# Mutations in a nanobody modelled against the RQC P-site tRNA stabilizing factor

The target was the RQC P-site tRNA stabilizing factor from a Clostridiales bacterium.

Target sequence: MRIDKFLKVSRIIKRRTIANEAADNGRISVNGKVVKPSYDIKINDIVEIKFGDQTSKFKITAIPTKQSVRTDEVAEMID

Starting nanobody (the binder), numbered sequentially along the chain: DVQLVESGGGLVQPGGSLRLSCAASESSIEDDPMAWYRQGPGEQRELVAVIYSEEAALYADSVKGRFTISRDNAKNMVYLLMSNLRPEDTAVYYCNRLRGGPWGQGTQVTVSS

Predicted complex (target, then binder):
Amino acid sequence: MRIDKFLKVSRIIKRRTIANEAADNGRISVNGKVVKPSYDIKINDIVEIKFGDQTSKFKITAIPTKQSVRTDEVAEMID
Amino acid sequence: DVQLVESGGGLVQPGGSLRLSCAASESSIEDDPMAWYRQGPGEQRELVAVIYSEEAALYADSVKGRFTISRDNAKNMVYLLMSNLRPEDTAVYYCNRLRGGPWGQGTQVTVSS
Repeated sequence: MRIDKFLKVSRIIKRRTIANEAADNGRISVNGKVVKPSYDIKINDIVEIKFGDQTSKFKITAIPTKQSVRTDEVAEMID
Repeated sequence: DVQLVESGGGLVQPGGSLRLSCAASESSIEDDPMAWYRQGPGEQRELVAVIYSEEAALYADSVKGRFTISRDNAKNMVYLLMSNLRPEDTAVYYCNRLRGGPWGQGTQVTVSS
């Protein structure tokens, strides 16, 4: 699953176009590396998202199997 | 810029419950991920819960299953429902946008027998 789709399906980012733009602007890192919107997620990936001057850090714990899921079904907070 | 006012804190016994409120003014928070932080005596401010949308929240391990973050975008409000409170939850609680901004004064929560 692409990371821009994951962010939308997990409801972390409401619209897929916003998730795509965030990745294209270098605001999304996985395992310490900035990724493109097309990055294929893996279970246990550590994701960081810049929201302005703050970051949100979480671990991917499952790959979504539905078009929309609860965030806590597929991610857990780190820090 | 946004102005944030926290309220609902107080003194409560272990096992008790409180509901914190965060009133936003001067700007809408509708499209902003929001968070609750807390700062205990002599400690650094720590992230407690994040809400990305009305149905999308994550919690620190220390509060999972006990705390619930929620938001009401129509009222420009964020809430933290705290249940089964413990002495270690004693702190000043702050809300903020996840992208940052000015801090409010916070609201004191004290859990003591």

All structures and outcomes reported here were predicted computationally, and none was tested by experiment.

## p.Pro33Trp

The predicted interaction between the target and the p.Pro33Trp variant suffered greatly relative to the starting design. Binder Pro33, in CDR1, had rested against target Phe51. With tryptophan there, no reliable binding arrangement emerged. The much larger indole ring may not have fitted the interface as it then stood. The starting design remained the incumbent, the best design so far.

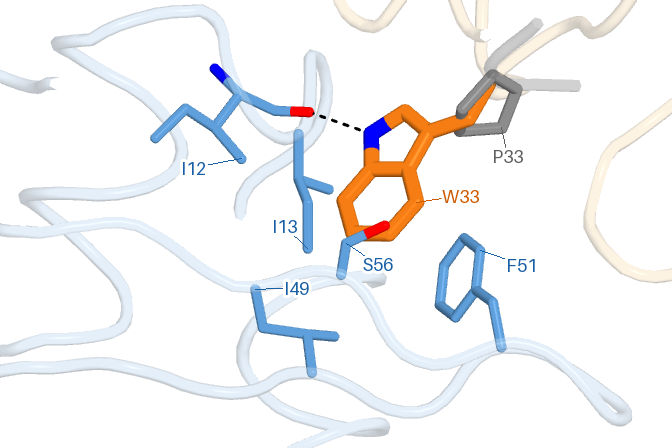
Close-up of p.Pro33Trp near target Ile12, Ile49, Phe51 and Ser56, with the old side chain in gray, the new one in orange and target residues in blue. Only one of the repeated predictions is pictured each time, with dashes for its possible hydrogen bonds; the text follows the consensus of the predictions, so the two can differ.

## p.Glu55Asp

In the next step, p.Glu55Asp was a predicted winner for binding the target. Binder Glu55, in CDR2, had formed a salt bridge with Arg11 in a target loop. Aspartate kept that bridge and also packed against the arginine. Being one methylene shorter, it probably held the same negative charge in a more compact, less mobile arrangement. This variant became the incumbent.

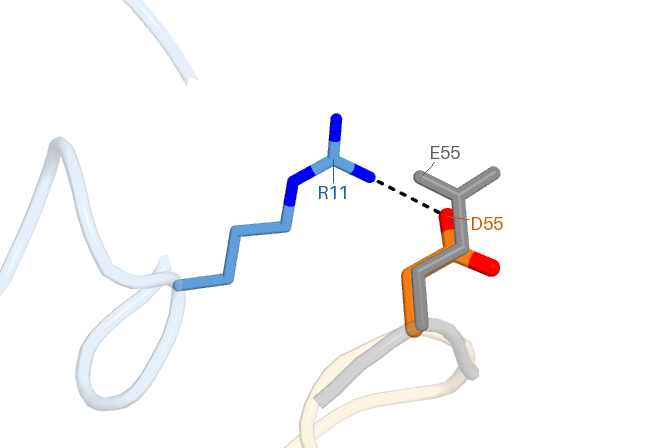
Close-up of p.Glu55Asp with target Arg11.

## p.Pro33Trp on the Asp55 background

The model suggested that p.Pro33Trp, now added to the Asp55 design, left affinity for the target far lower than before. The contact between binder Pro33 and target Phe51 again gave way to a complex that could not be modelled with confidence. The change at binder position 55 had evidently not helped to accommodate the indole, and proline was retained.

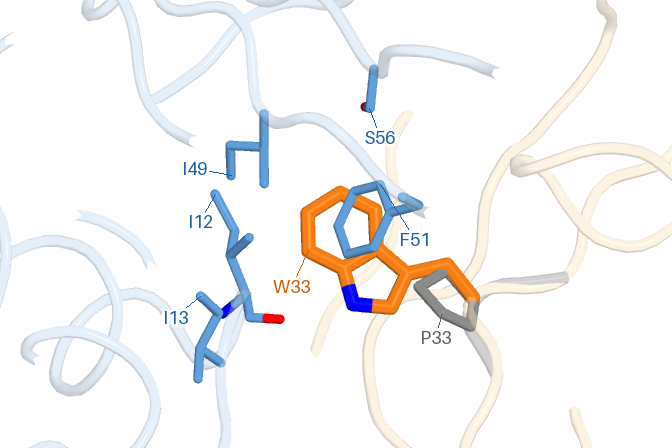
Close-up of p.Pro33Trp laid onto the earlier design's pose, with target Ile12, Ile49, Phe51 and Ser56.

## p.Arg99Ser

Carrying p.Arg99Ser, the binder formed a predicted interaction with the target that roughly matched that of the incumbent. Binder Arg99, in CDR3, had lain against target Phe51, and serine did the same. Neither the length nor the positive charge of arginine appeared to matter much in this arrangement. The mutation was not carried forward.

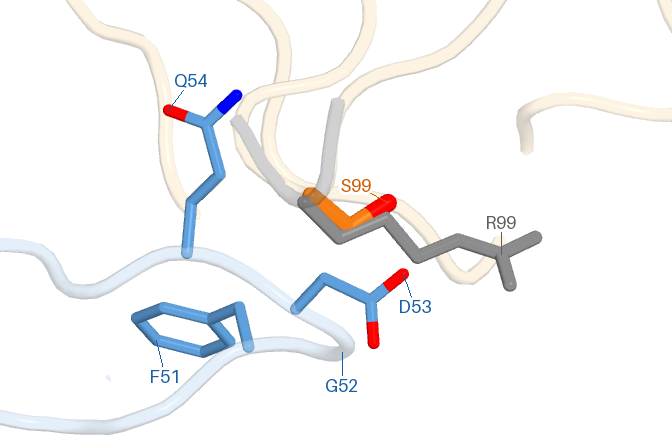
Close-up of p.Arg99Ser with target Phe51, Gly52, Asp53 and Gln54.

## p.Tyr52Ser and p.Gly100Thr

The predicted change in binding for p.Tyr52Ser with p.Gly100Thr was a large decrease. Binder Tyr52, in CDR2, had packed against target Ile12 and Phe51 and hydrogen-bonded to target Ser56, while binder Gly100, in CDR3, only grazed target Gln54. The variant had no dependable pose. Serine keeps a hydroxyl but lacks the ring and reach of tyrosine, a plausible cause, although the threonine could also have contributed. Both mutations were discarded.

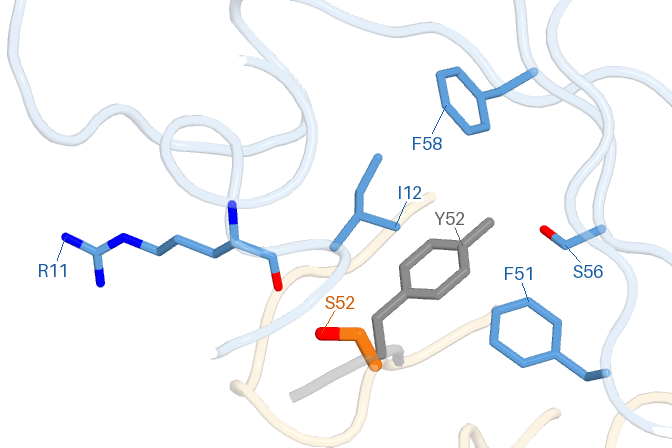
Close-up of p.Tyr52Ser laid onto the earlier design's pose, with target Ile12, Phe51, Ser56 and Phe58.

## p.Leu58Ser

The mutation p.Leu58Ser was a probable major impairment to binding, according to the model. Binder Leu58, in CDR2, had nestled against target Thr71 and Asp72 in a helix and Ala75, Glu76 and Met77 in the following strand. With serine, the binder could not be placed reliably. A small polar side chain presumably left this broad patch unfilled. The incumbent kept its leucine.

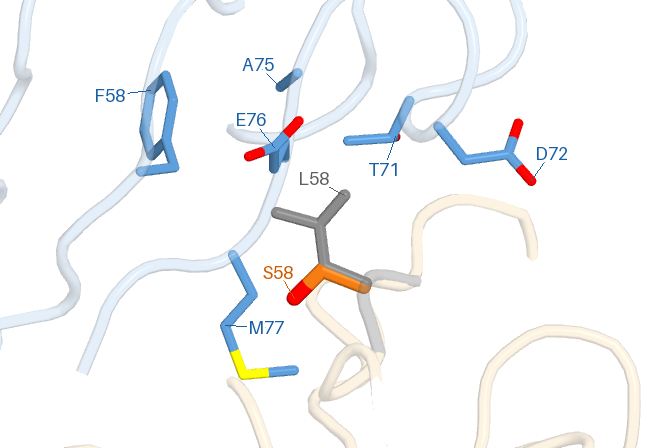
Close-up of p.Leu58Ser laid onto the earlier design's pose, with target Thr71, Asp72, Ala75, Glu76 and Met77.

## p.Pro33Trp and p.Ser53Thr

The predicted interaction with the target benefited when p.Pro33Trp was combined with p.Ser53Thr. Where binder Pro33 had met only target Phe51, Trp33 spread across target Ile49, Phe51, Gln54 and Ser56 and made a backbone hydrogen bond to Gln54. In CDR2, Thr53 preserved the serine's hydrogen bond to the backbone of target Arg11 and added packing against target Lys14.

Other contacts shifted too. Binder Arg97 gained a salt bridge with target Asp53, and binder Arg99 came to rest on target Thr55. Binder Tyr52 and Leu98 left target Phe51, and binder Asp55 lost its packing on target Arg11 while keeping the salt bridge.

Because tryptophan had been unfavorable without Thr53, the threonine may have enabled an arrangement with room for the indole. Threonine was not tested alone, so the gain could be assigned only to the pair. The double mutant became the incumbent.

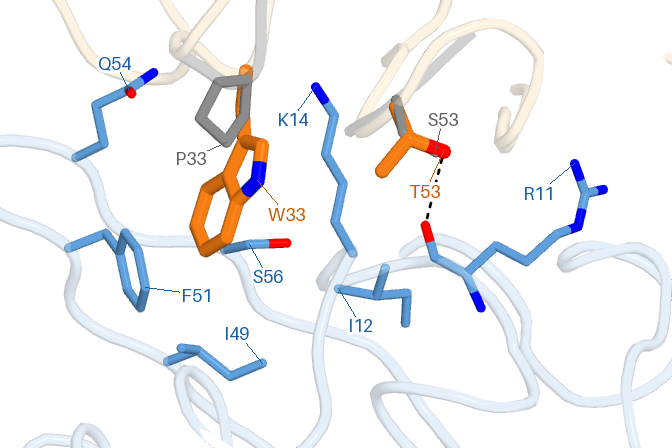
Close-up of p.Pro33Trp and p.Ser53Thr with target Arg11, Lys14, Ile49, Phe51, Gln54 and Ser56.

## p.Arg99Gly

The mutation p.Arg99Gly was a heavy loser for predicted binding to the target. Binder Arg99 had been packing against target Thr55, and the glycine variant yielded no trustworthy complex. Serine had been tolerated here, though before the interface rearranged. Either the arginine had since become more important, or glycine, with no side chain and greater backbone freedom, loosened CDR3 in a way that serine did not. Arginine was retained.

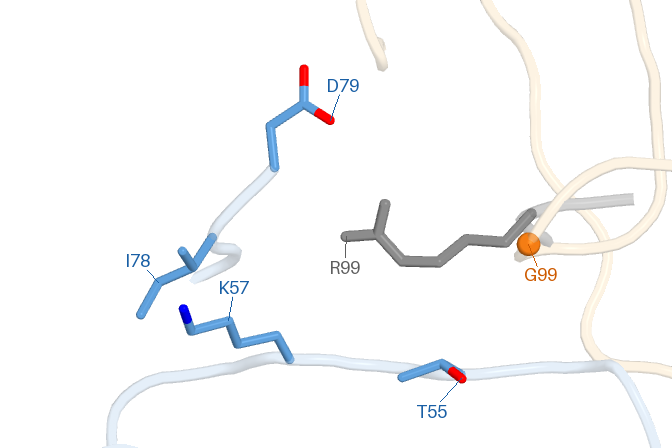
Close-up of p.Arg99Gly laid onto the earlier design's pose, with target Thr55, Lys57, Ile78 and Asp79.

## p.Asp32Glu and p.Tyr59Phe

The model suggested that p.Asp32Glu with p.Tyr59Phe left affinity much lower than before. Binder Asp32, in CDR1, had only brushed target Gln54, and binder Tyr59, in CDR2, had made similarly marginal contact with target Met77. Although both substitutions were conservative, the variant's position on the target was uncertain. The contacts did not explain the loss, and neither mutation could be singled out. The incumbent was unchanged.

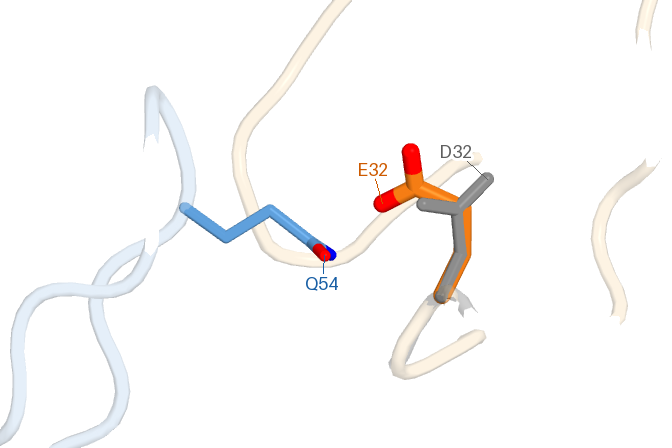
Close-up of p.Asp32Glu laid onto the earlier design's pose, with target Gln54.

## p.Tyr52Phe

Carrying p.Tyr52Phe, the binder formed a modelled interaction far weaker than that of the incumbent. Binder Tyr52 had packed against target Ile12 and Ser56 and hydrogen-bonded to the serine. Phenylalanine still met Ile12 and also touched target Thr71, but it lost Ser56 altogether. Since the two side chains differ only by a hydroxyl, this step pointed to the hydrogen bond as an important anchor. Tyrosine was kept.

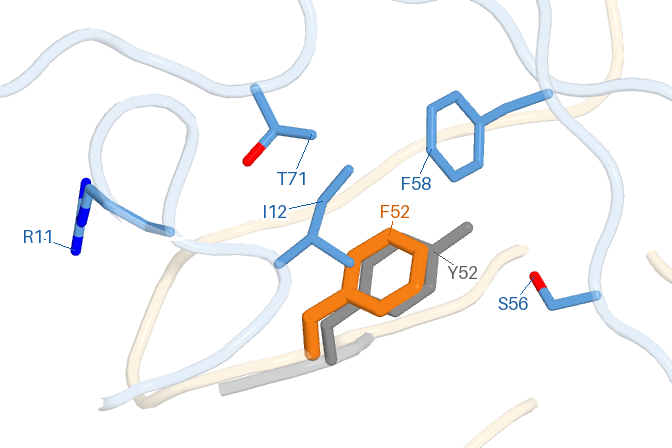
Close-up of p.Tyr52Phe with target Ile12, Ser56 and Thr71.

## p.Leu58Val and p.Leu98Val

For p.Leu58Val with p.Leu98Val, the computed change in binding was a steep decrease. Binder Leu58 had covered target Thr71, Asp72 and Ala75 to Met77. Binder Leu98, in CDR3, had lain against target Thr55 and Ser56, with a backbone hydrogen bond to target Gln54. No convincing pose was found for the variant. Valine is hydrophobic but shorter and branched nearer the backbone, so it may have fallen short at either site or both. Neither mutation was adopted.

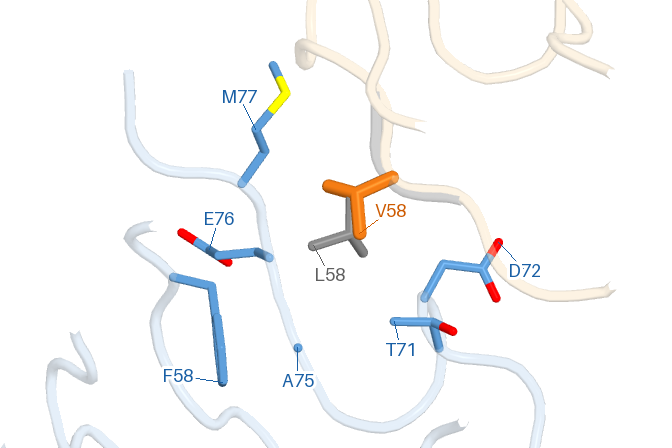
Close-up of p.Leu58Val laid onto the earlier design's pose, with target Phe58, Thr71, Ala75 and Met77.

## p.Leu98Phe

The model rated p.Leu98Phe a probable impairment to binding. Phenylalanine kept the leucine's packing on target Thr55 and Ser56 but lost the backbone hydrogen bond to target Gln54. The salt bridge between binder Arg97 and target Asp53 also disappeared, while binder Trp33 gained contact with target Ile12. The bulkier ring probably nudged CDR3 out of its fit along the target strand. Leucine stayed in the incumbent.

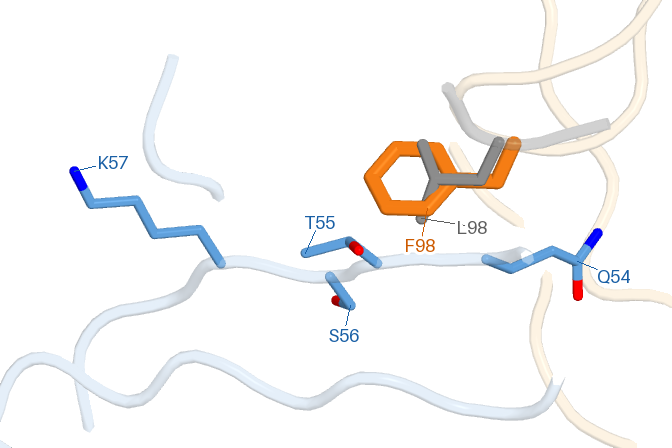
Close-up of p.Leu98Phe with target Gln54, Thr55, Ser56 and Lys57.

## p.Asp55Asn

The predicted interaction between the target and the p.Asp55Asn variant suffered severely. Binder Asp55 had formed the salt bridge with target Arg11, and with asparagine the complex was no longer modelled reliably. Asparagine has nearly the same size and shape as aspartate but is neutral, which implicated the missing negative charge. The mutation was discarded.

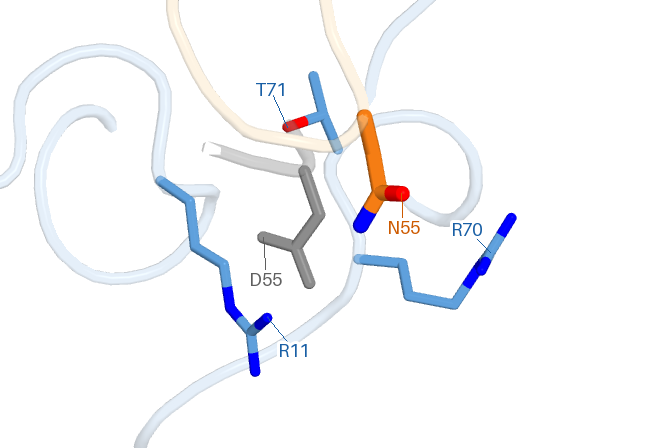
Close-up of p.Asp55Asn with target Arg11, Arg70 and Thr71.

## p.Trp33His

In this step, p.Trp33His was predicted to be a loser for binding, by a wide margin. Binder Trp33 had covered target Ile49, Phe51, Gln54 and Ser56, with a backbone hydrogen bond to Gln54. Histidine gave no well-defined pose. Its smaller, more polar ring probably could not replace the indole on this partly hydrophobic surface, suggesting that the rearranged interface had come to depend on tryptophan. Trp33 was retained.

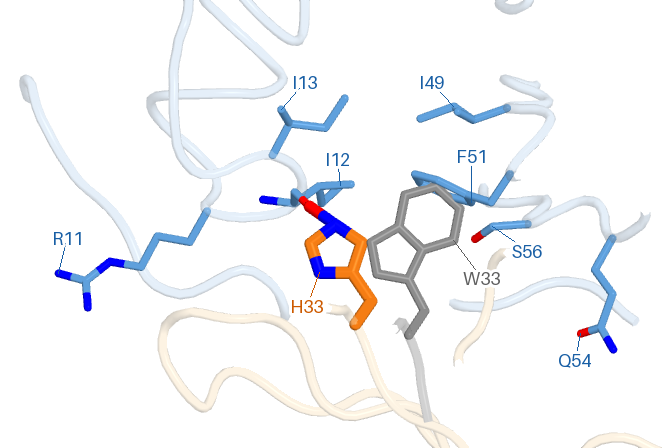
Close-up of p.Trp33His with target Ile12, Ile49, Phe51, Gln54 and Ser56.

## p.Tyr52His

The model suggested that p.Tyr52His left affinity far below its previous level. Binder Tyr52 had contacted target Ile12 and Ser56, whereas the histidine variant could not be positioned with confidence. Histidine is aromatic and can hydrogen-bond, but its polar atoms lie closer to the backbone than the tyrosine hydroxyl and may not have reached Ser56. The incumbent stood.

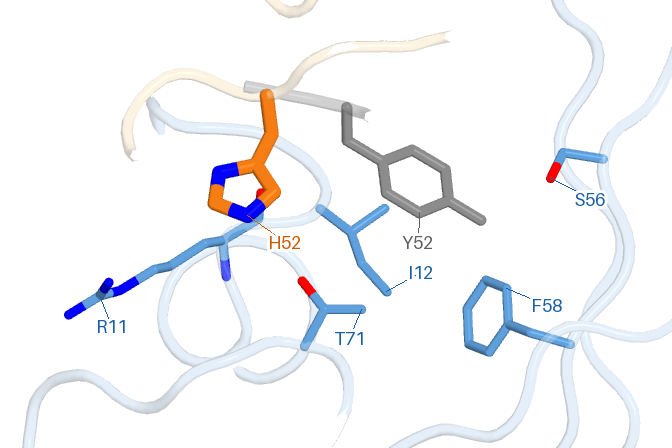
Close-up of p.Tyr52His with target Arg11, Ile12, Ser56 and Phe58.

## p.Asp55Ile

Carrying p.Asp55Ile, the binder was predicted to interact much more weakly with the target than the incumbent did. Isoleucine packed against target Arg11 but could not replace the aspartate's salt bridge. Binder Arg97 also lost its bridge to target Asp53, and binder Asp61 came close to the like-charged target Glu76. Binder Arg99 moved from target Thr55 to target Asp53, and binder Trp33 picked up the threonine. As with asparagine, the result suggested that this position needed a negative charge. Aspartate was kept.

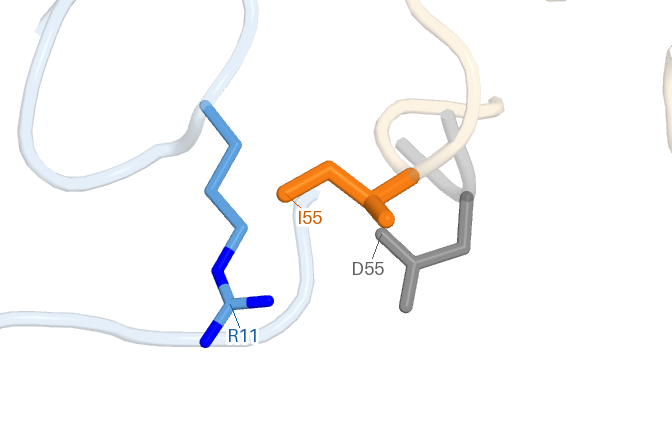
Close-up of p.Asp55Ile with target Arg11.

## p.Tyr52Trp

The predicted change in binding for p.Tyr52Trp was a sharp decrease. Binder Tyr52 had packed on target Ile12 and hydrogen-bonded to target Ser56, but tryptophan produced no credible binding arrangement. The indole is wider and presents its hydrogen-bond donor in a different place. Together with the phenylalanine and histidine results, this suggested that the site required the particular geometry of tyrosine. The mutation was not carried forward.

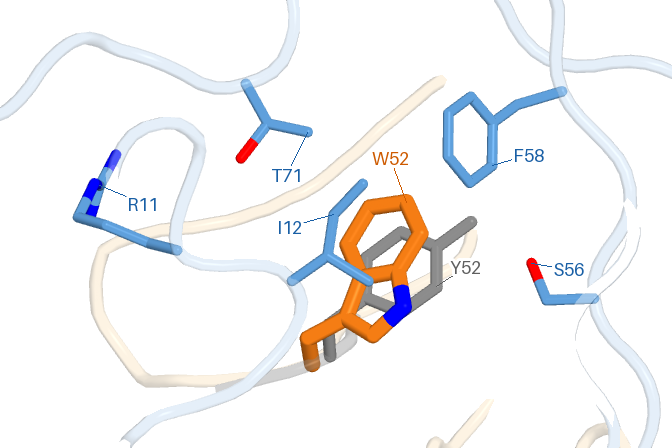
Close-up of p.Tyr52Trp laid onto the earlier design's pose, with target Ile12, Ser56, Phe58 and Thr71.

## p.Thr53Ile

The mutation p.Thr53Ile was a probable improvement in modelled binding. Binder Thr53 had hydrogen-bonded to the backbone of target Arg11 and packed against target Lys14. Isoleucine, which has no hydroxyl, bonded to the Arg11 backbone through its own main chain and packed against both residues. Arginine and lysine have long aliphatic stems, which plausibly suited the larger nonpolar side chain.

Elsewhere, binder Trp33 gained contact with target Ile12, and binder Leu98 formed a main-chain hydrogen bond with target Thr55. Binder Tyr52 no longer packed against target Ser56 but kept its hydrogen bond. This variant became the incumbent.

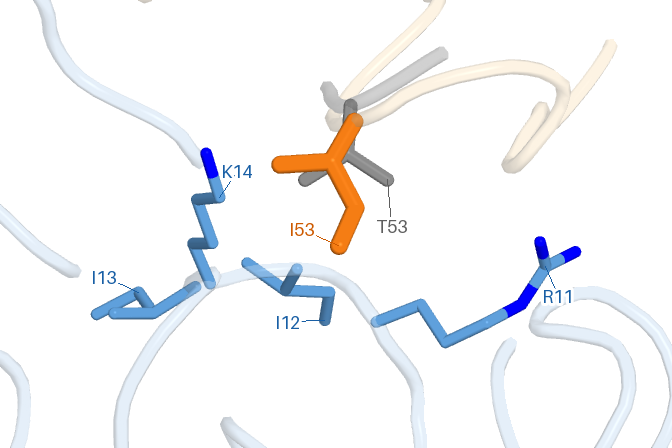
Close-up of p.Thr53Ile with target Arg11, Ile12, Ile13 and Lys14.

## p.Tyr52Asp and p.Gly100Leu

The predicted interaction between the target and the variant with p.Tyr52Asp and p.Gly100Leu suffered markedly. Binder Tyr52 had packed against target Ile12 and Thr71 and hydrogen-bonded to target Ser56, while binder Gly100 lay at the fringe of target Asp53. The variant had no reliable pose. A short, charged aspartate would be a poor partner for Ile12, but added bulk at position 100 could not be excluded as a cause. Both mutations were discarded.

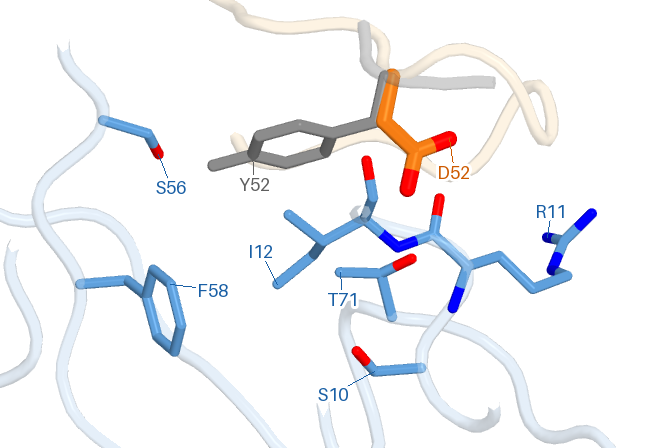
Close-up of p.Tyr52Asp laid onto the earlier design's pose, with target Arg11, Ile12, Ser56 and Thr71.

## Final design

The best design overall carried p.Pro33Trp, p.Ser53Ile (by way of threonine) and p.Glu55Asp. Its predicted binding was far better than that of the starting nanobody, and its interface was modelled with confidence.

Final sequence: DVQLVESGGGLVQPGGSLRLSCAASESSIEDDWMAWYRQGPGEQRELVAVIYIEDAALYADSVKGRFTISRDNAKNMVYLLMSNLRPEDTAVYYCNRLRGGPWGQGTQVTVSS

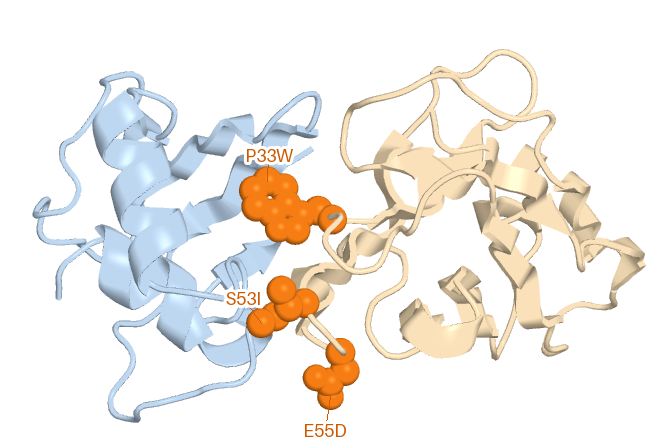
The whole final complex, with the target in pale blue, the binder in pale orange and the side chains that differ from the start as orange spheres.

## What the predictions favored for this target

At the target loop spanning Arg11 to Lys14, the predictions favored a negative charge beside a nonpolar side chain. Binder position 55 needed an acid to pair with Arg11, preferably aspartate, and position 53 did best with isoleucine against Arg11 and Lys14.

Around target Ile12, Ile49, Phe51 and Ser56, they favored specific aromatic residues. Binder position 52 needed tyrosine, apparently for both its ring and its hydrogen bond to Ser56. Position 33 favored tryptophan, which in the final design also hydrogen-bonded to the Ile12 backbone, but only once binder Ser53 had been replaced.

Leucine was preferred at binder position 58, against the target patch from Thr71 to Met77, where binder Leu47 and Val50 also contacted Met77. It was likewise preferred at position 98, along the target strand at Thr55 and Ser56. Binder Arg99 ended up against target Thr55 and hydrogen-bonded to the backbone of target Ile78.

The predictions argued against neutralizing binder position 55, replacing Tyr52, shrinking Trp33 or Leu58, enlarging Leu98 to phenylalanine, and placing glycine at position 99. They also cautioned against assuming that conservative mutations at the edge of the interface, such as the pair at binder positions 32 and 59, are harmless.